# A nanobody against an NlpC/P60 domain

The starting design is a 123-residue nanobody modelled against an NlpC/P60 domain-containing protein, with all three of its binding loops (CDRs) on the target. Nothing here was measured: every structure and every effect on binding is a computed prediction.

Target sequence: MNLEHFLSKEWSKDYTCNEFACDVWQAITGEDLRQRLDDFLNGSGQFERLDEPISPCLAYYKWNDQASTHVGVFFNGRVWHLGLRGAQNADPQVVKIGFRTVEYYK

Starting nanobody: QLQLVESGGGLVQPGGSLRLSCEASGFTFGVSYMGWYRQAPGKQRELVAFIFNNGNTEYADSVKGRFTISRDNAKNTVYLQMNSLRPEDTAIYYCAKKKSLFSRYYDEGNLYWGKGTPVTVSS

A model of the two together, with the target as the first chain:
């Protein structure tokens, strides 16, 4: 499967890291993640916390102490995510440079 | 139970400043999209400022450069710093939380609302 077309996506008020992660997830797994992710981020979702990432899984980042959070999809050793500078597939540790923690969920 | 409790409103002279606070509970605050709206007498409620979970912000044109939205996850609180206040800023100010991460924040039906805090700007 080819995910490179996601690299042209841009952040907007109606298309954020959350929408991007759901679209990538659907391309990989066939699941529409929107409701499950919405429930999870509101404290009631059905995700399993992982000690180690698996392909695919969610990568959940905290951006800074001002309540910024960030979500991406871990797939084949890389995190697919949409930041303010554009869409990337990046090493999980490169994405983590701007964050205090990363957690993985399936 | 979801609660949004605004405070910090009051009477202030033109050119003055106020800082509004909205203390939140009953949901995961740090991932929520939060905003401030206002409603003047006889007017529709309008967006003032909105803050996304990545720290990005949006402002109504009428308040840009004068108002600043911010959040403090440790206190489950969103703030609105209002400087250079004008009589046209007189309104009830409402804290708002986006119902779903995937709904449009500028549609009122997609928001949970606080009870409001009145702000009056007059001599």
């Amino acid at each position: 499967m080819n995910l490179e077309h996601f690299l042209s996506k841009e952040w907007s008020k109606d298309y954020t890291c959350n929408e991007f992660a759901c679209d990538v997830w659907q391309a990989i797994t066939g699941e529409d993640l929107r409701q499950r992710l919405d429930d999870f981020l509101n404290g009631s979702g059905q995700f399993e916390r992982l000690d180690e990432p698996i392909s695919p899984c969610l990568a959940y980042y905290k951006w800074n102490d001002q309540a910024s959070t960030h979500v991406g999809v871990f797939f084949n050793g890389r995190v697919w995510h949409l930041g303010l500078r554009g869409a990337q597939n990046a090493d999980p540790q490169v994405v983590k440079i701007g964050f205090r923690t990363v957690e993985y969920y399936k | 139970q979801l609660q949004l409790v605004e405070s910090g409103g009051g009477l202030v002279q033109p050119g003055g400043s106020l800082r509004l606070s909205c203390e939140a509970s009953g949901f995961t605050f740090g991932v929520s999209y939060m905003g401030w709206y206002r409603q003047a007498p006889g007017k529709q409620r309008e967006l003032v400022a909105f803050i996304f979970n990545n720290g990005n912000t949006e402002y109504a044109d009428s308040v840009k450069g004068r108002f600043t939205i911010s959040r403090d996850n440790a206190k489950n609180t969103v703030y609105l710093q209002m400087n250079s206040l004008r009589p046209e800023d007189t309104a009830i100010y409402y804290c708002a939380k986006k119902k779903s991460l995937f709904s449009r924040y500028y549609d009122e039906g997609n928001l949970y609302w606080g009870k409001g805090t009145p702000v009056t700007v007059s001599s």

Residues are numbered sequentially along each chain, not by an antibody scheme. CDR1 lays Val31 against the target's Leu41, Tyr60 and Thr69. CDR2 covers the target's Trp11 and Lys13 and hydrogen-bonds to its Ser68 and Thr69. CDR3 sets Phe102 between the target's helical stretches around Glu19 and Asp38.

Each round alters the baseline, the best design so far, and only an improvement is carried forward.

## The helices and their edge

Round 1 makes F102L in CDR3, where the phenylalanine touches the target's Asn18, Glu19, Cys22, Arg34, Leu37 and Asp38. Adding this substitution should make predicted binding tighter, and it enters the baseline. Leucine keeps these neighbours except Cys22 and Leu37. Elsewhere, binder Tyr106 gains a hydrogen bond to the backbone of target Lys13, and the framework leaves target Ala67, so the benefit may come from a small resettling of the whole nanobody.

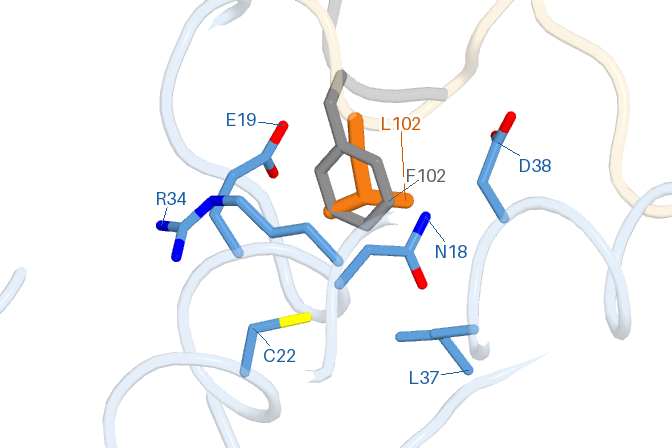
F102L, with the old side chain gray, the new one orange, and target Asn18, Glu19, Cys22, Arg34, Leu37 and Asp38 blue. In every panel, a dashed line is a polar contact in that particular model; only those that persist from model to model count as bonds in the text.

Round 2 tries Y33L in CDR1, replacing a tyrosine that hydrogen-bonds to target Thr16 and Asn18. If it is made, binding is expected to be poorer. The variant has no reliable placement, but a leucine side chain cannot form those bonds, which is the probable cost.

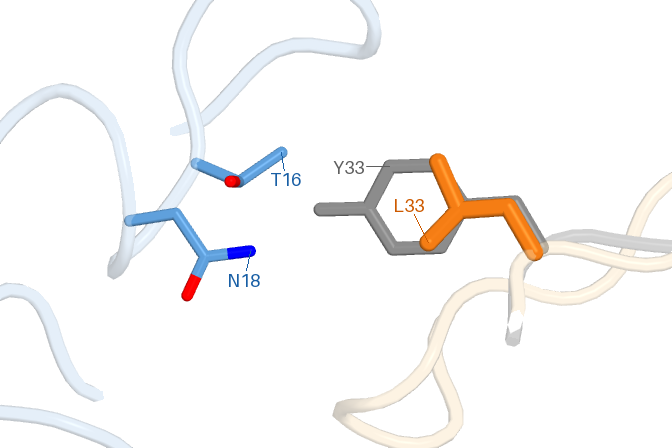
Y33L beside target Thr16 and Asn18.

Round 3 combines S100H/L102E. Binder Ser100 hydrogen-bonds to target Asp38, and Leu102 lies against target Asn18, Glu19, Arg34 and Asp38. Judged against the baseline, the variant's predicted hold is far looser, and its position is uncertain. A carboxylate near Glu19 and Asp38 may be repelled, and histidine may be too bulky to replace serine. The two effects cannot be separated.

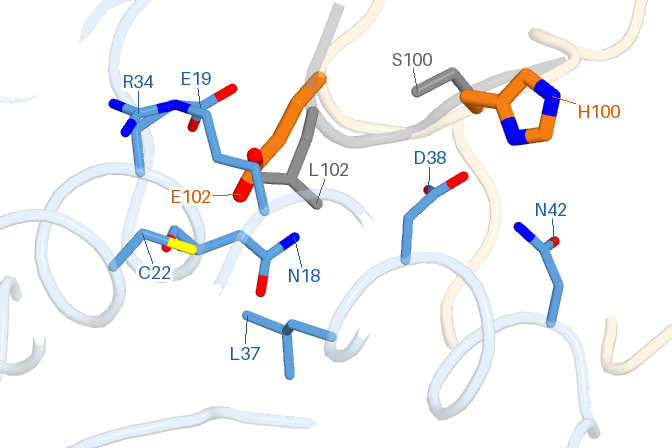
S100H/L102E laid onto the earlier design's pose, near target Glu19, Arg34, Asp38 and Asn42.

Round 4 makes K97R in CDR3, where the lysine only grazes target Asn42. This should leave predicted binding about the same, so lysine stays. Arginine forms a hydrogen bond to Asn42, but such a bond may do little more than replace one to water.

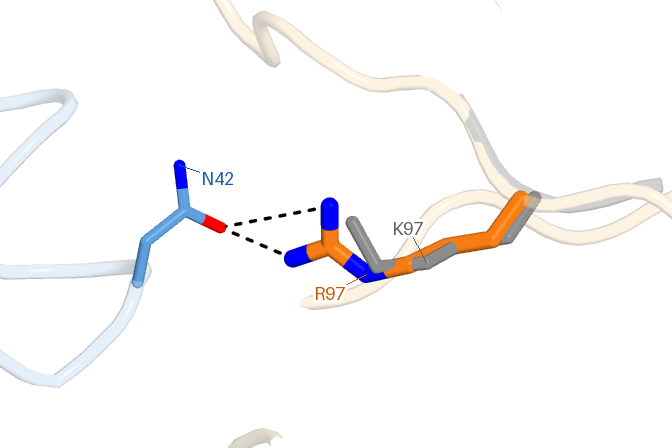
K97R beside target Asn42.

## The loops around Trp11 and Ser68

Round 5 pairs N54D/L101S. Binder Asn54 rests on target Trp11, while Leu101 touches target Leu41 and bonds through its backbone to Asp38. With both changes, modelled binding is poorer, and no dependable arrangement emerges. Lost hydrophobic cover on Leu41 or a new charge beside Trp11 could each be responsible.

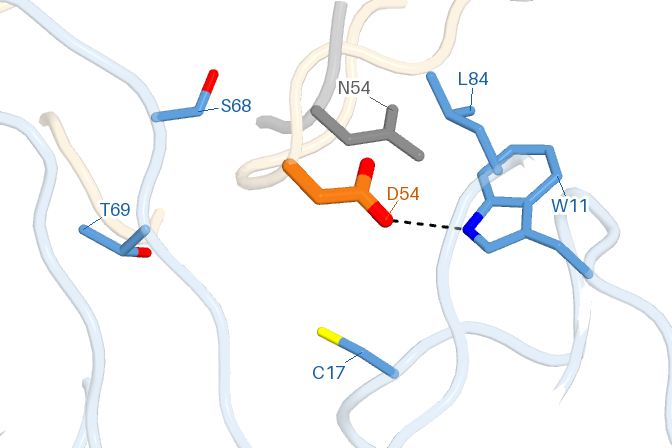
N54D among target Trp11, Cys17, Ser68, Thr69 and Leu84.

Round 6 tries G30V in CDR1, where the glycine skims target Ala67, Ser68 and Thr69. Against the baseline, the computed hold is looser. The new contacts are uncertain, but valine may crowd this close approach or resist a backbone shape that glycine adopts easily.

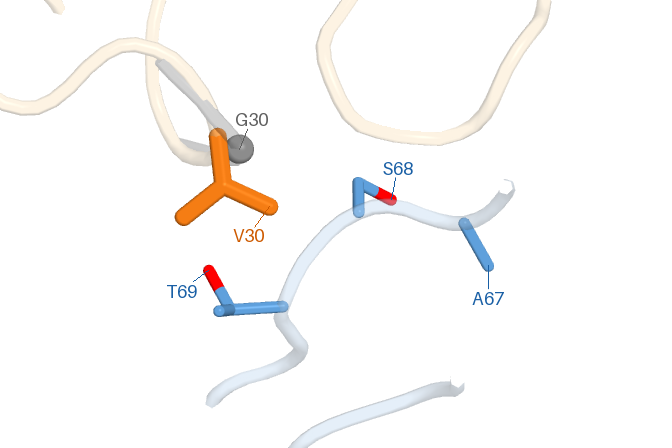
G30V next to target Ala67, Ser68 and Thr69.

Round 7 makes E58Q in CDR2, at a glutamate lying against target Lys13. The substitution is expected to make binding little different, and it is not kept. Glutamine still touches Lys13, and binder Lys97 gains a hydrogen bond to target Asn42. The negative charge appears to contribute little in this setting.

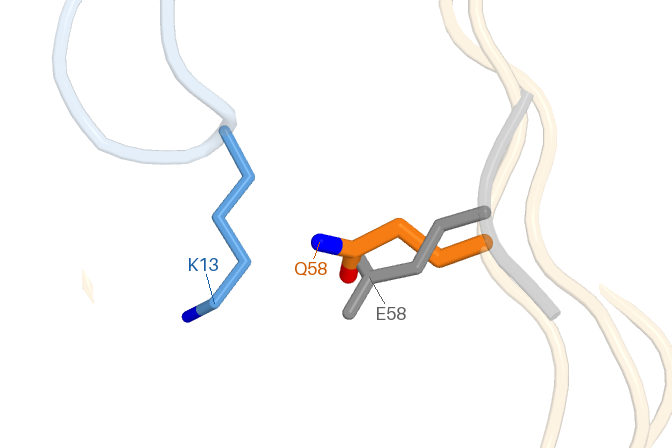
E58Q beside target Lys13.

## The surface from Thr16 to Leu41

Round 8 tests L102I, at the leucine touching target Asn18, Glu19, Arg34 and Asp38. If it is made, predicted binding is comparable, and leucine remains. Isoleucine trades the Glu19 contact for one with target Leu37, suggesting that the site accepts either branched shape.

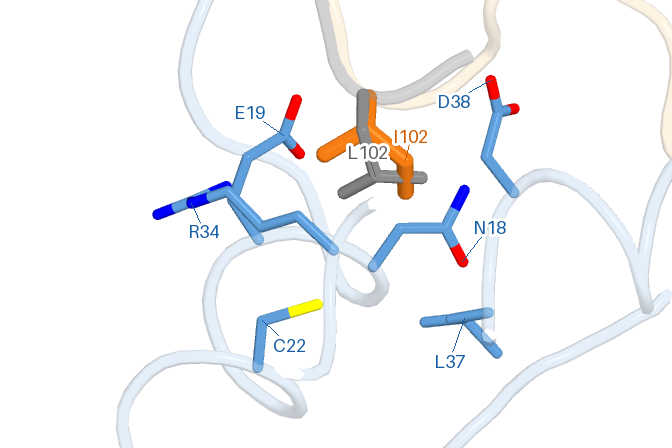
L102I among target Asn18, Glu19, Arg34, Leu37 and Asp38.

Round 9 makes L101Y, changing the CDR3 leucine that covers target Leu41 and offers its backbone to Asp38. Compared with the baseline, this variant's modelled hold is looser. It cannot be placed with confidence, though tyrosine is plausibly too long or too polar for a spot that suits leucine.

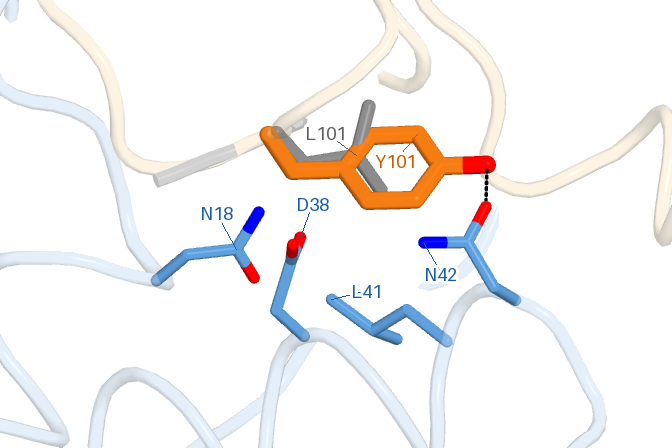
L101Y near target Asn18, Asp38, Leu41 and Asn42.

Round 10 tries Y33H, at the tyrosine bonded to target Thr16 and Asn18. Adding it should weaken predicted binding. No clear binding geometry results. Histidine can form hydrogen bonds but is shorter than tyrosine, so together with Y33L this suggests that the position needs both reach and a polar tip.

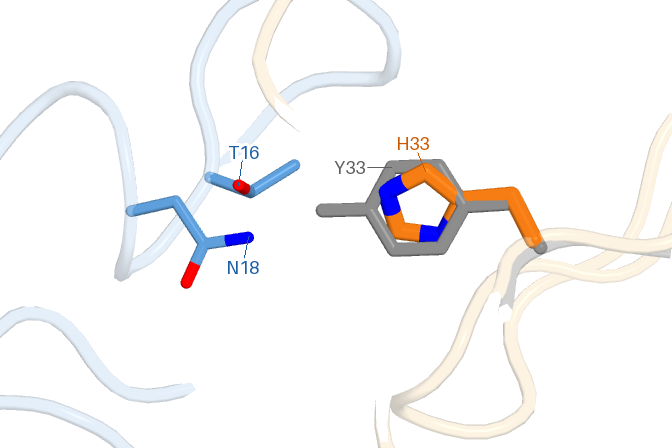
Y33H beside target Thr16 and Asn18.

Round 11 combines G30S/S100T. Binder Gly30 lightly contacts target Ala67 through Thr69, and Ser100 bonds to target Asp38. With this pair, binding is expected to be far poorer, and the complex is poorly defined. Threonine keeps a hydroxyl, so added bulk or an altered loop shape seems a reasonable explanation, though neither substitution can be singled out.

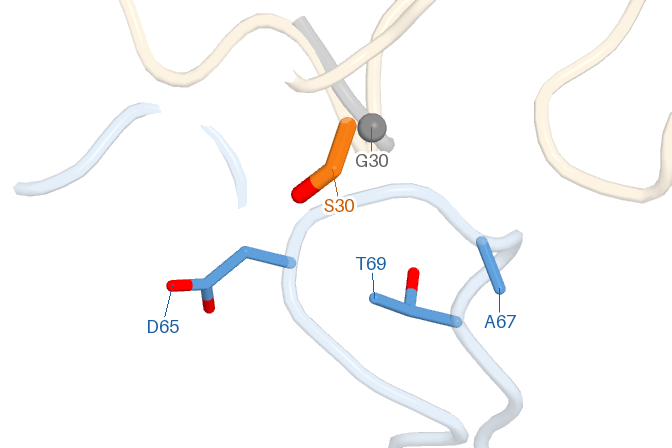
G30S near target Asp65, Ala67 and Thr69.

Round 12 makes T28V in CDR1, where the threonine just brushes target Leu41. Judged against the baseline, the predicted hold is looser, with no trustworthy placement. Valine has nearly the same shape but lacks the hydroxyl, which hints at a polar role. The baseline's faint contact does not explain the loss.

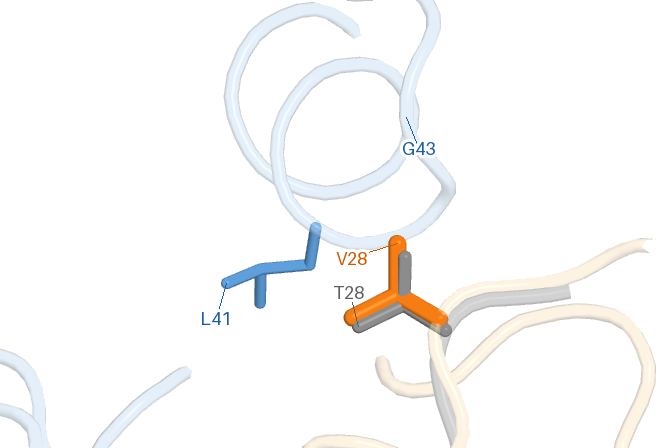
T28V beside target Leu41 and Gly43.

## The Phe40 patch and the site beside Cys22

Round 13 pairs V31L/L102F. Binder Val31 touches target Leu41 and Thr69, and Leu102 touches target Asn18, Glu19, Arg34 and Asp38. Adding both should tighten predicted binding, and the pair becomes the baseline, undoing F102L.

Leu31 now meets target Phe40, Leu41 and Tyr60, and Phe102 regains Cys22 and Leu37. Binder Thr28 also forms hydrogen bonds to the target backbone at Phe40 and Leu41. Since phenylalanine trailed leucine in round 1, better filling at position 31 is a plausible source of the gain, but V31L is not tested alone.

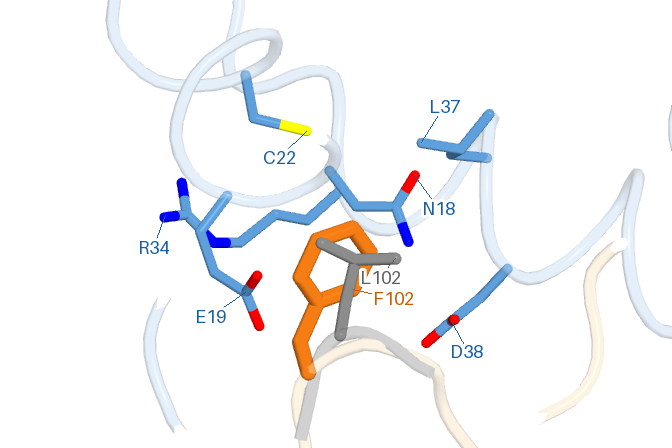
L102F among target Asn18, Glu19, Cys22, Arg34, Leu37 and Asp38.

Round 14 tries F102M, replacing the ring seated among target Asn18, Glu19, Cys22, Arg34, Leu37 and Asp38. If it is made, computed binding is far poorer, and the new contacts cannot be assigned. Leucine, isoleucine and phenylalanine have all been tolerated here, so hydrophobicity alone seems insufficient. Methionine's flexible, unbranched chain may fill the site less well.

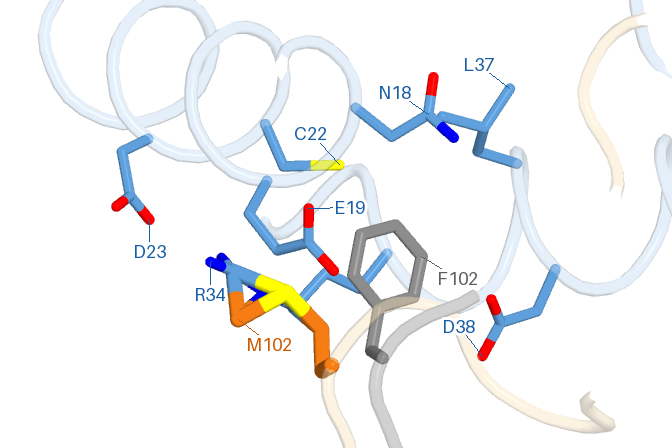
F102M near target Asn18, Glu19, Cys22, Asp23, Arg34, Leu37 and Asp38.

Round 15 makes L31A, at the leucine lying on target Phe40, Leu41 and Tyr60. Relative to the baseline, the modelled hold is far looser. The variant finds no well-defined seat, probably because a methyl group cannot span this hydrophobic patch as the larger side chains do.

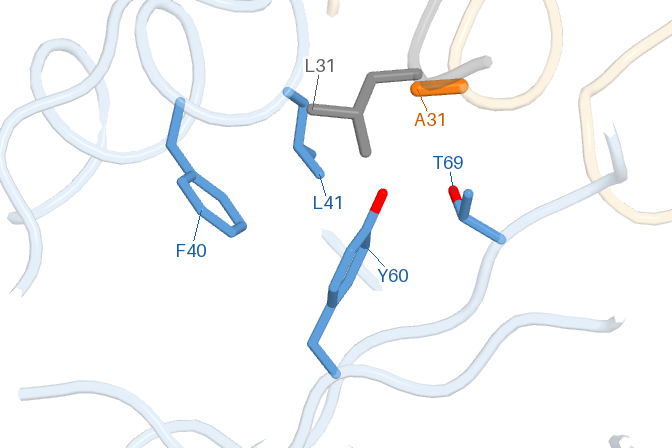
L31A facing target Phe40, Leu41, Tyr60 and Thr69.

## The Lys13 loop and the Phe40 patch

Round 16 makes Y105H in CDR3, where the tyrosine leans on target Lys13. The substitution is predicted to make binding far tighter, and it joins the baseline. Histidine itself has no persistent target contact in this model. Elsewhere, binder Leu31 gains target Leu37, Phe52 reaches target Thr16, and Asn53 bonds to the backbone of target Thr69, while framework Asn73 loses a bond to target Ala67. The smaller ring may let the other loops settle, although the local contacts do not explain so large a gain.

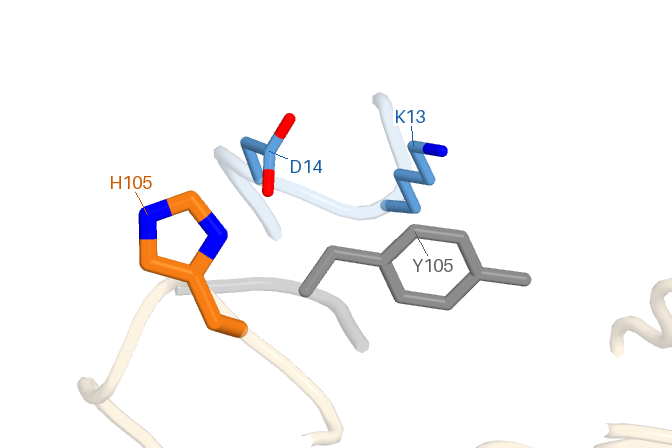
Y105H beside target Lys13 and Asp14.

Round 17 combines L31I/N56Y. Binder Leu31 touches target Leu37, Phe40 and Leu41, and Asn56 in CDR2 touches target Trp11 and Leu84. With both made, binding is expected to be better, and both are kept. Ile31 covers Phe40, Leu41 and Tyr60, Tyr56 touches only Trp11, and binder Phe27 comes against target Leu41. An aromatic partner for Trp11, a snugger CDR1, or both could account for the improvement.

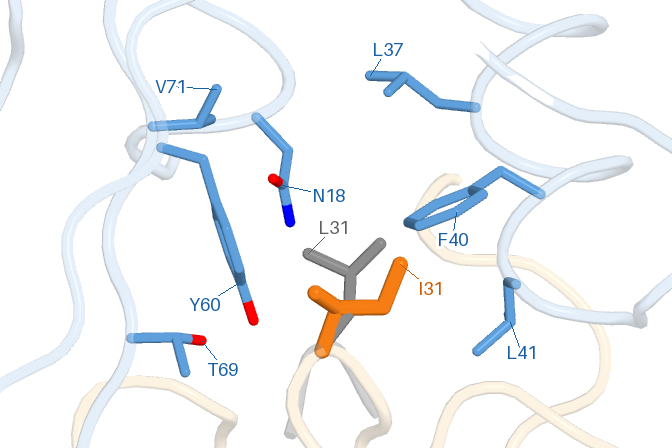
L31I among target Leu37, Phe40, Leu41, Tyr60 and Thr69.

## The whole interface

The best design overall is that of round 17. It differs from the start by V31I/N56Y/Y105H and is predicted to bind far better, with a confidently modelled interface.

Final nanobody: QLQLVESGGGLVQPGGSLRLSCEASGFTFGISYMGWYRQAPGKQRELVAFIFNNGYTEYADSVKGRFTISRDNAKNTVYLQMNSLRPEDTAIYYCAKKKSLFSRHYDEGNLYWGKGTPVTVSS

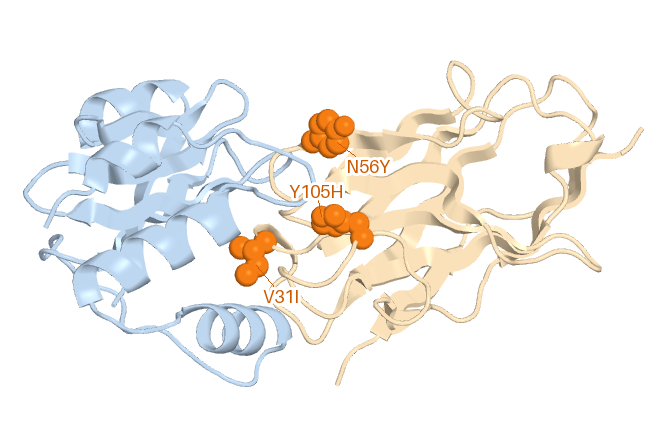
The final complex, with the target pale blue, the binder pale orange, and the side chains that differ from the start as orange spheres.

The predictions favor a binder that covers the target's helices with well-fitted hydrophobic side chains. Binder position 31 does best in designs with leucine or isoleucine against target Phe40 and Leu41, and position 101 prefers leucine over target Leu41. Position 102 takes phenylalanine, as in the final design, or a branched residue such as leucine or isoleucine.

Around these, the models favor keeping the binder's hydrogen-bonding residues: Tyr33 for target Thr16 and Asn18, and Thr28 for the target backbone at Phe40 and Leu41. Ser100, bonded to target Asp38, also looks worth keeping, though it is changed only in pairs. Binder Gly30 is best left without a side chain near target Thr69, where the untested Asn53 also bonds.

Along the target's Trp11 loop, the favored design presents aromatic Phe52 and Tyr56. It has histidine rather than tyrosine at 105, which in the final model bonds to the backbone of target Lys13. Conservative changes at binder positions 58 and 97 make little predicted difference.

The predictions argue against alanine at 31, leucine or histidine at 33, valine at 28 or 30, tyrosine at 101 and methionine at 102. On the weaker evidence of paired substitutions, they also discourage acidic residues at 54 or 102, serine at 30 or 101, and added bulk at 100.